Engineer: How does a nanobody grip a site that combines greasy helical side chains, strand backbone able to hydrogen-bond, and positive charges? The target is 30S ribosomal protein S17e from Chitinophagaceae, possibly one domain of it.

Target sequence: MAYFIVTVKENKAGAKRRRKLVVVSRGKPEAMVSIQDMCRGTGFIPDYKTVNEITPHRYFKVVGALLGRTVNQSAA

Starting nanobody: QVQLVESGGGLVQAGGSLRLSCAASGAISRFLAMTWFRQAPGKEREFVAAVLIVNGGSTYLPSVKGRFTISRDNAKNTVYLQMSSLKPEDTAVYYCGGTNNVDFRTSDGIHYWGQGTQVTVSS

Folding the sequences together gives this model.
């Protein structure tokens, strides 16, 4: 399995929200299809220059950090 | 396109237990996380729990930690929420979500939603 990170941007004028996606696939072609599918109809578009394959070590470090976050419903 | 279908909701007495299931129409191994959110009448959709699909690591809303357990079965493309020691304030529609967004604790970070299943806890 290969691991990718990508930024997607809101497709609108003015202040644009950004989201970070982490994709698990067999390779970059499959990852690109998945990224496009996840963005379809959402108002977000991929920033294709930000698509990077990352090592398994980097992936598990990123994932581990996500579990350490405190849930704060009032902060949104 | 992935479809998510929740089941297992119902009416239960305070102190009771329920197990929710979320069946996915495709391989959940494609997701970073699958989640449960809930929405009580007049409130915003609230994060409850998430499981990281690659390793089963999980995180919880503090008020449910120790009472709820999220788990996944990758072979069955299904995620579960085991709820125990239920309280009337747990009453809500529970939604299953799937996402690759690292900000999976916010509702607008979720890419796929189920239809929801009602959980009602009577005193």
């Amino acid at each position: 399995m290969a691991y990718f990170i990508v930024t997607v941007k809101e497709n609108k004028a003015g202040a644009k929200r950004r989201r970070k996606l982490v994709v698990v696939s067999r390779g970059k072609p499959e990852a690109m299809v998945s990224i496009q599918d996840m963005c379809r109809g959402t108002g977000f578009i991929p920033d294709y220059k930000t698509v990077n394959e990352i090592t398994p070590h980097r992936y598990f470090k990123v994932v581990g950090a996500l579990l350490g976050r405190t849930v704060n419903q009032s902060a949104a | 396109q992935v479809q998510l279908v929740e089941s297992g909701g119902g009416l239960v007495q305070a102190g009771g237990s329920l197990r929710l299931s979320c069946a996915a129409s495709g391989a959940i191994s494609r997701f970073l996380a699958m989640t449960w959110f809930r929405q009580a009448p007049g409130k915003e959709r609230e994060f409850v729990a998430a499981v990281l699909i690659v390793n089963g690591g999980s995180t919880y809303l503090p008020s449910v930690k120790g009472r709820f357990t999220i788990s996944r079965d990758n072979a069955k493309n299904t995620v579960y929420l085991q709820m125990s020691s239920l309280k009337p304030e747990d009453t809500a529609v529970y939604y299953c979500g799937g996402t690759n967004n690292v900000d999976f604790r916010t509702s607008d970070g979720i890419h796929y939603w189920g239809q929801g299943t009602q959980v009602t806890v009577s005193s």

Analyst: Initially, CDR2 rests against the target's helical residues Y59, F60, V63 and L67, while CDR3 pairs with the backbone of target K20 and V22. Numbering runs sequentially along each chain, without an antibody scheme. All structures and outcomes here are computed, and none comes from an assay.

Engineer: Each variant mutates the incumbent, the best binder so far. What does Y112N do in CDR3?

Analyst: The modelled interaction is essentially unchanged, so the starting design stays. The tyrosine hydrogen-bonds to target D37, whereas asparagine finds no lasting partner. That bond apparently contributes little.

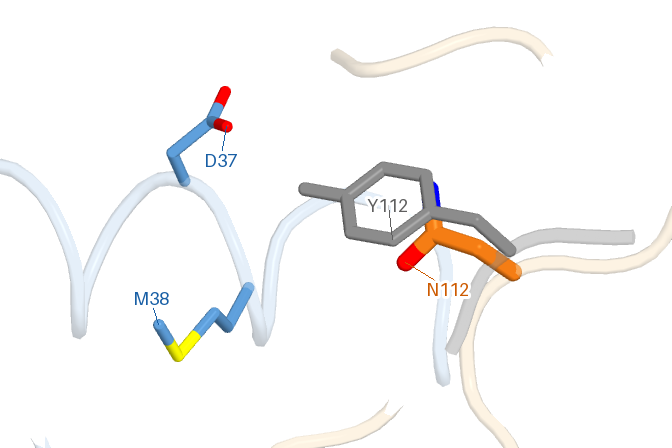
Y112N is shown with the old side chain in gray, the new one in orange, and target D37 and M38 in blue. In every panel, a dashed line is a polar contact in that particular model; the description keeps to bonds found in a majority of the models.

Engineer: And N101D, also in CDR3?

Analyst: The modelled interaction gets far stronger, and this variant becomes the incumbent. Both side chains lie against target R19 and L21, but aspartate adds a salt bridge to R19. Their shapes are nearly identical, so the complementary charge is the likely cause.

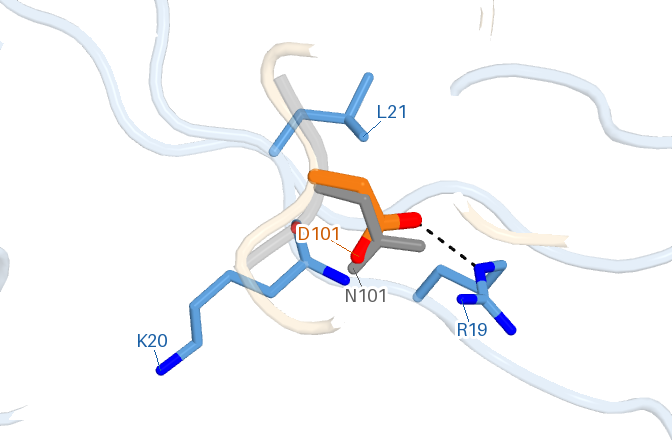
N101D is shown with target R19, K20 and L21.

Engineer: What about F104W, further along that loop?

Analyst: It is predicted to impair binding and is dropped. Either ring contacts target L66. With tryptophan, however, binder R105 loses its hydrogen bond to the L66 backbone, and binder H111 loses contact with target L21 and M38. The bulkier ring may unsettle the loop at a cost that new contacts, including a salt bridge from binder D108 to target R19, do not repay.

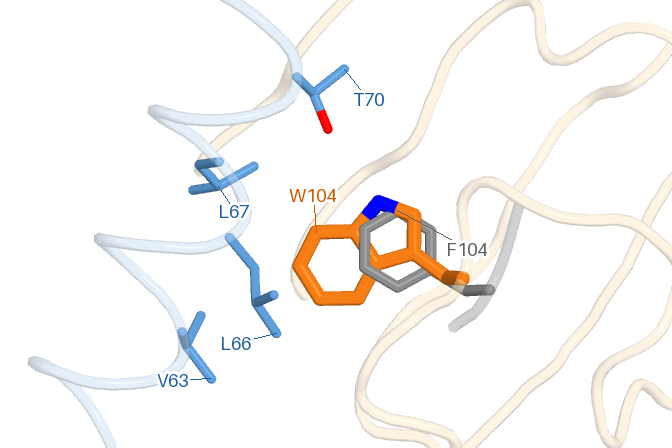
F104W is shown with target V63, L66, L67 and T70.

Engineer: How does H111S in CDR3 fare?

Analyst: The modelled interface deteriorates, so the incumbent stands. Histidine spans target L21 and M38, while serine keeps only M38. Serine may be too short for this surface, even though binder N100 gains a contact with target V22.

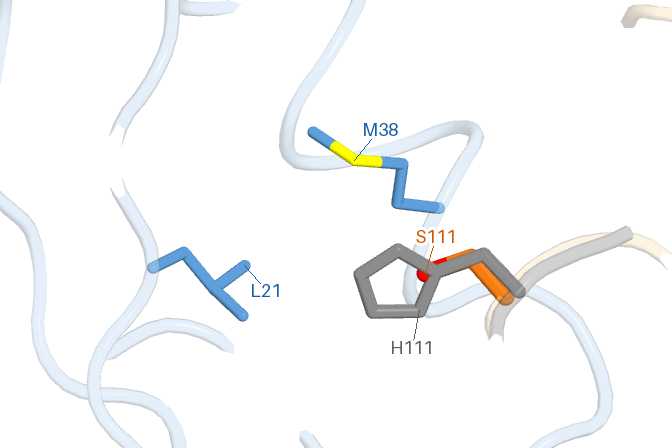
H111S is shown with target L21 and M38.

Engineer: What happens with N55T in CDR2?

Analyst: The modelled interface improves, and the mutation is carried forward. Asparagine only grazes target V63, whereas threonine settles against target F60, and binder L32 gains contact with V63. Threonine's methyl group plausibly suits this nonpolar patch better than an amide does.

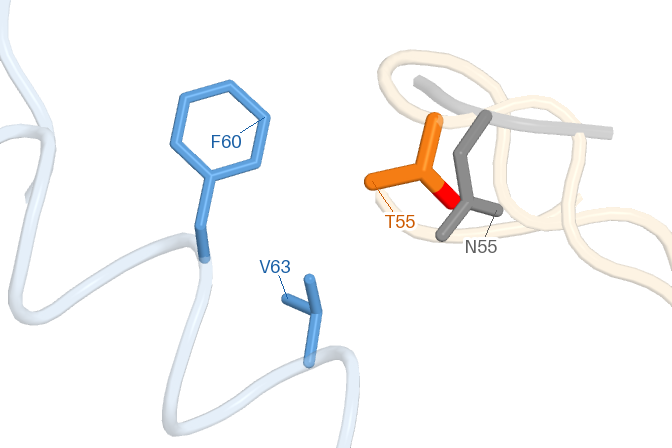
N55T is shown with target F60 and V63.

Engineer: And nearby G57A?

Analyst: The modelled interaction gets weaker, so glycine stays. Both residues merely brush target L67, and the contacts do not explain the loss. Glycine may allow a backbone shape that alanine disfavors.

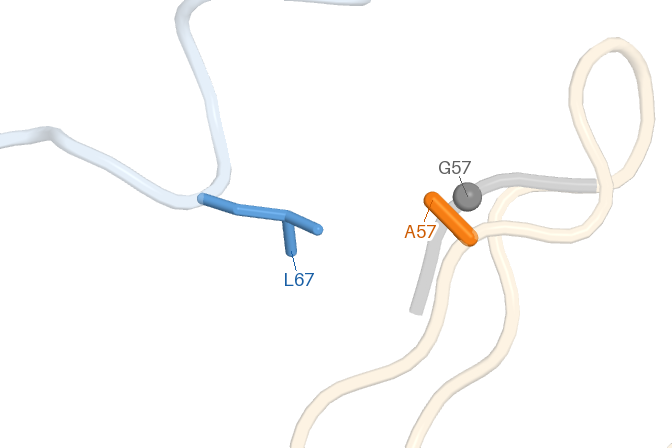
G57A is shown with target L67.

Engineer: What does T59F do in the same loop?

Analyst: It is predicted to impair binding severely and is discarded. Threonine rests on target L67, while phenylalanine reaches L66 and T70 as well. But the binder shifts position: its L32 and L52 lose target V63, and its T55 loses target F60. A new backbone hydrogen bond from binder D103 to target R19 does not rescue it. The large ring seems to win its contacts by displacing its neighbors.

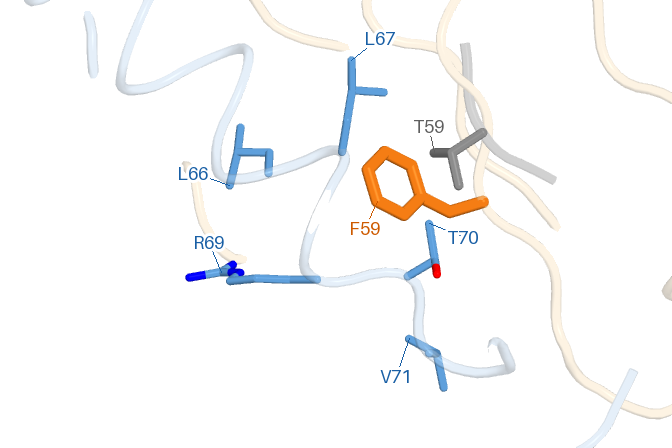
T59F is shown with target L66, L67, R69, T70 and V71.

Engineer: Back in CDR3, what about H111Q?

Analyst: The modelled interaction gets stronger, making this the incumbent. Glutamine only skims target L21 and M38, where histidine sits closely, and binder Y112 loses its hydrogen bond to target D37. These contacts do not account for the gain. Since serine and glutamine both loosen contact with L21, that alone cannot explain serine's result either.

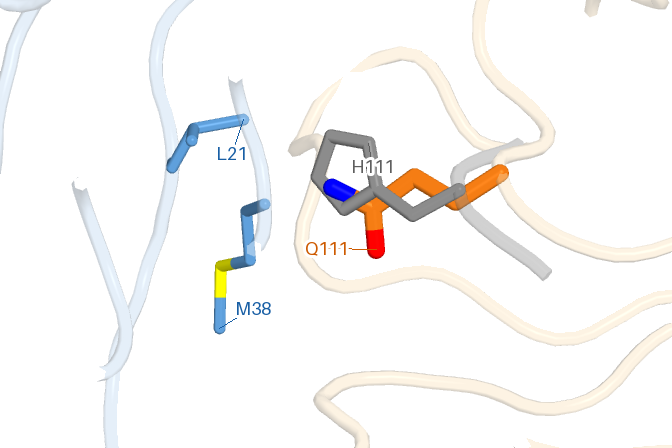
H111Q is shown with target L21 and M38.

Engineer: How does S58T in CDR2 compare?

Analyst: Predicted binding stays level, and the mutation is not adopted. Either residue makes only glancing contact with target L67, so the extra methyl group seems to have little to engage.

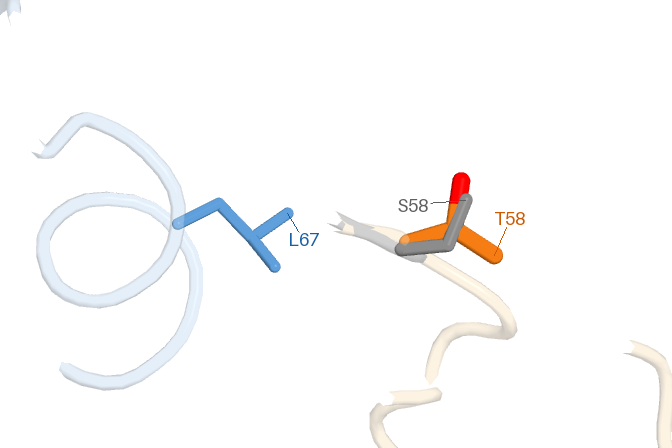
S58T is shown with target L67.

Engineer: What comes of T55N/T106R/Q111H together?

Analyst: The modelled interface deteriorates sharply, and the incumbent holds. Binder position 55 gives up target F60. In CDR3, T106 lightly touches target R19 and S74, whereas arginine brings positive charge close to target R17 and R19. Binder H111 regains target L21 and M38, and binder D108 and Y112 also gain contacts. Repulsion is plausible, but the variant also undoes two favorable mutations, so the arginine's share is unknown.

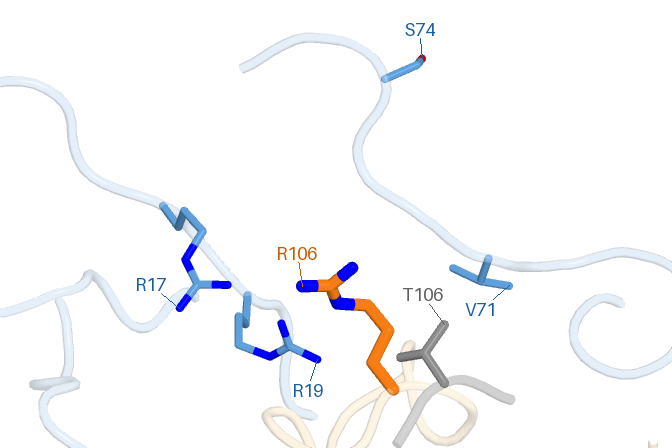
T106R is shown with target R17, R19, V71 and S74.

Engineer: And L52F/I53P/S58T, all in CDR2?

Analyst: This variant is predicted to improve binding, and all three mutations enter the incumbent. Phenylalanine keeps leucine's contacts with target V63 and L67 and adds L66, although binder V54 loses target F60. Position 53 has no stable target contact before or after, and position 58 still just grazes L67. Broader nonpolar coverage or a proline-stiffened loop could help, but neither is isolated here.

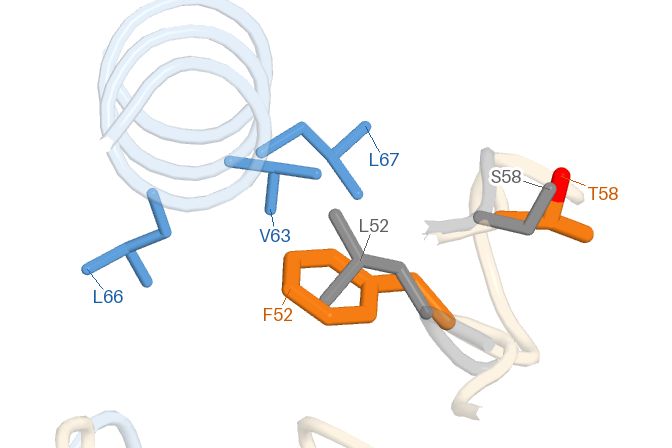
L52F and S58T are shown with target V63, L66 and L67.

Engineer: What does N100L do in CDR3?

Analyst: The modelled interaction gets weaker, so asparagine stays. Asparagine touches target M38 and hydrogen-bonds to the backbone of target V22 through both its own backbone and its side chain. Leucine keeps the backbone pairing and adds contacts with target L21 and S34, but cannot make the side-chain bond. Binder D103 also loses its salt bridge to target R19. These losses seem to outweigh new hydrogen bonds from binder R105 and D108.

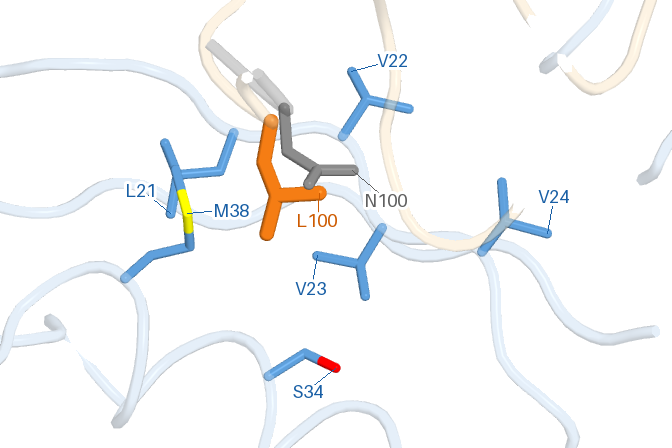
N100L is shown with target L21, V22, V23, V24, S34 and M38.

Engineer: How about F52M in CDR2?

Analyst: The modelled interface is about as good as before, and phenylalanine remains. Methionine holds target V63 and L67 but not L66, while binder R105 gains a hydrogen bond to the backbone of target R69. An aromatic ring appears dispensable here.

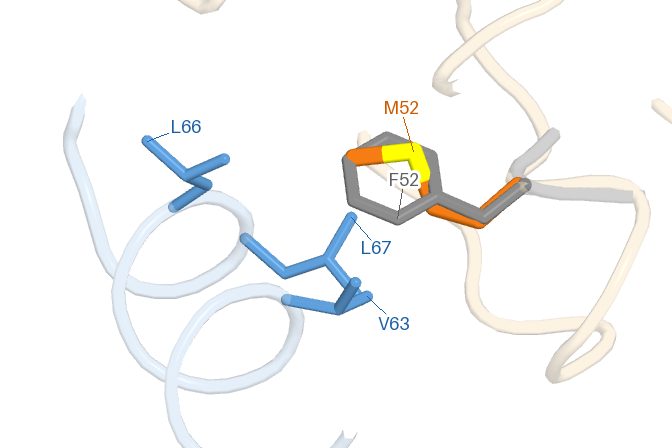
F52M is shown with target V63, L66 and L67.

Engineer: And N100V in CDR3?

Analyst: Valine is predicted to impair binding and is not kept. It preserves the backbone pairing with target V22 and nestles against target L21, V23 and M38. Like leucine, it lacks asparagine's side-chain hydrogen bond, which suggests that extra nonpolar contact cannot replace that bond.

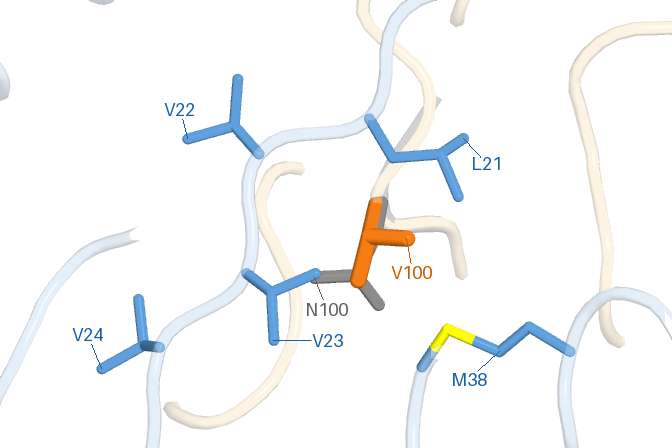
N100V is shown with target L21, V22, V23, V24 and M38.

Engineer: What follows from F52H in CDR2?

Analyst: The modelled interaction gets much weaker, leaving the incumbent in place. Histidine hydrogen-bonds to target Y59 and contacts F60, V63 and L67, but loses L66. Binder V54 also trades target Y59 for F60. Methionine gives up L66 without penalty, so the likelier problem is a polar ring shedding water to enter a greasy patch.

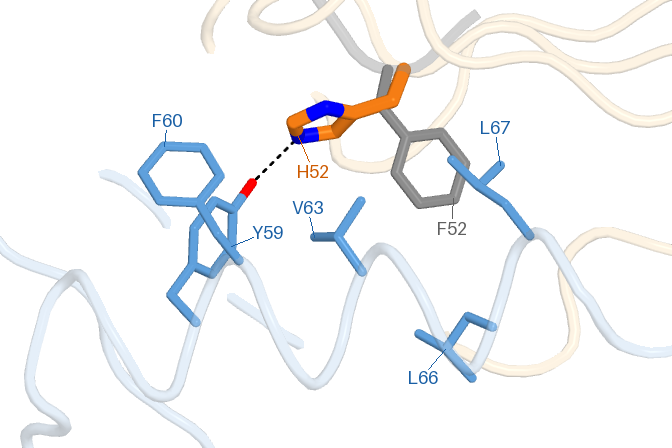
F52H is shown with target Y59, F60, V63, L66 and L67.

Engineer: And F52I?

Analyst: Predicted binding hardly moves, so phenylalanine stays. Isoleucine covers target V63 and L67 without L66. Meanwhile, binder V54 reaches target V24, and binder T59 hydrogen-bonds to the L67 backbone. Nonpolar character seems to matter more here than exact shape.

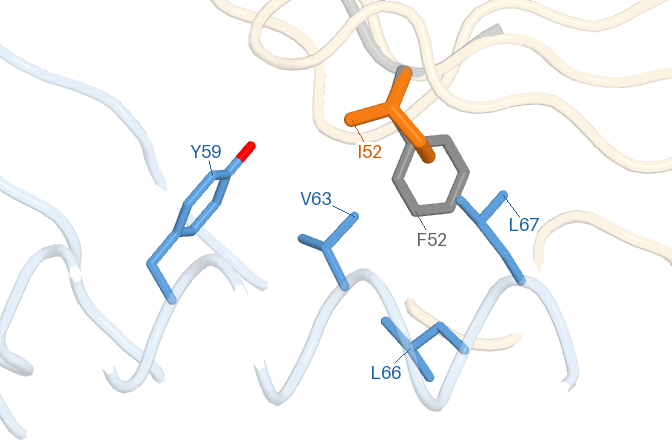
F52I is shown with target Y59, V63, L66 and L67.

Engineer: What does V102N do in CDR3?

Analyst: The modelled interface deteriorates, and valine is retained. Both residues pair with the backbone of target K20 and lie against K20 and L66, so the contacts alone offer no explanation. An amide is probably less suited than valine to leucine and the hydrocarbon stem of lysine.

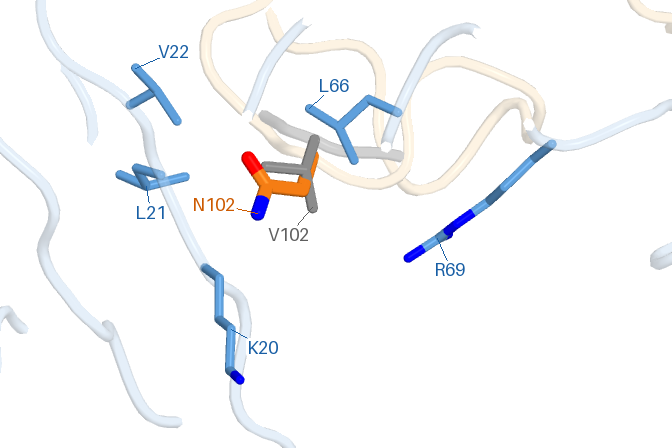
V102N is shown with target K20, L21, V22, L66 and R69.

Engineer: Which design is best overall?

Analyst: The one carrying L52F/I53P/N55T/S58T/N101D/H111Q. Its interface is confidently modelled, and its predicted binding is far better than the starting design's.

Final sequence: QVQLVESGGGLVQAGGSLRLSCAASGAISRFLAMTWFRQAPGKEREFVAAVFPVTGGTTYLPSVKGRFTISRDNAKNTVYLQMSSLKPEDTAVYYCGGTNDVDFRTSDGIQYWGQGTQVTVSS

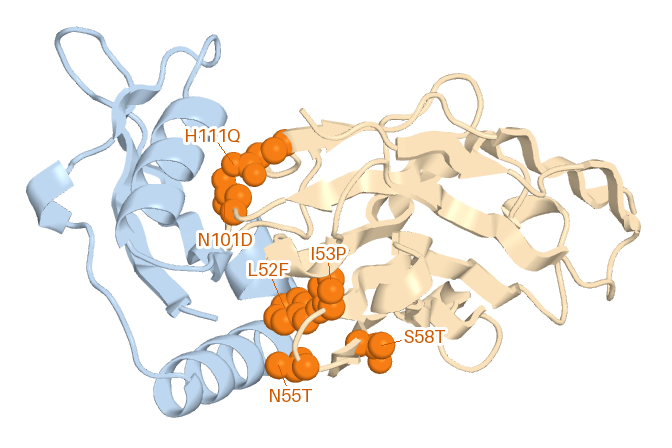
The whole final complex is shown with the target in pale blue, the binder in pale orange, and side chains that differ from the start as orange spheres.

Engineer: So what does this target want from a binder?

Analyst: Along the strand, the predictions favor a CDR3 whose positions 100 and 102 pair with the backbone of target V22 and K20. They prefer asparagine at 100, with its additional hydrogen bond, and nonpolar valine at 102. Negative charge at binder 101, facing target R19, gives the clearest single gain, and binder D103 bridges to the same arginine. Glutamine is preferred at binder 111, for reasons the contacts leave open.

On the helical surface, they favor a hydrophobic residue at binder 52 against target V63 and L67, with phenylalanine, methionine and isoleucine about equal. Compact side chains surround it: binder V54 on target Y59, binder T55 on target F60 and V63, and binder T59 on target L67, with glycine kept at binder 57.

In the binder, the predictions discourage histidine at 52, asparagine at 102, leucine or valine at 100, serine at 111, and extra bulk at 59 or 104. Positive charge near target R17 and R19 is also suspect, though that evidence comes only from a combined variant.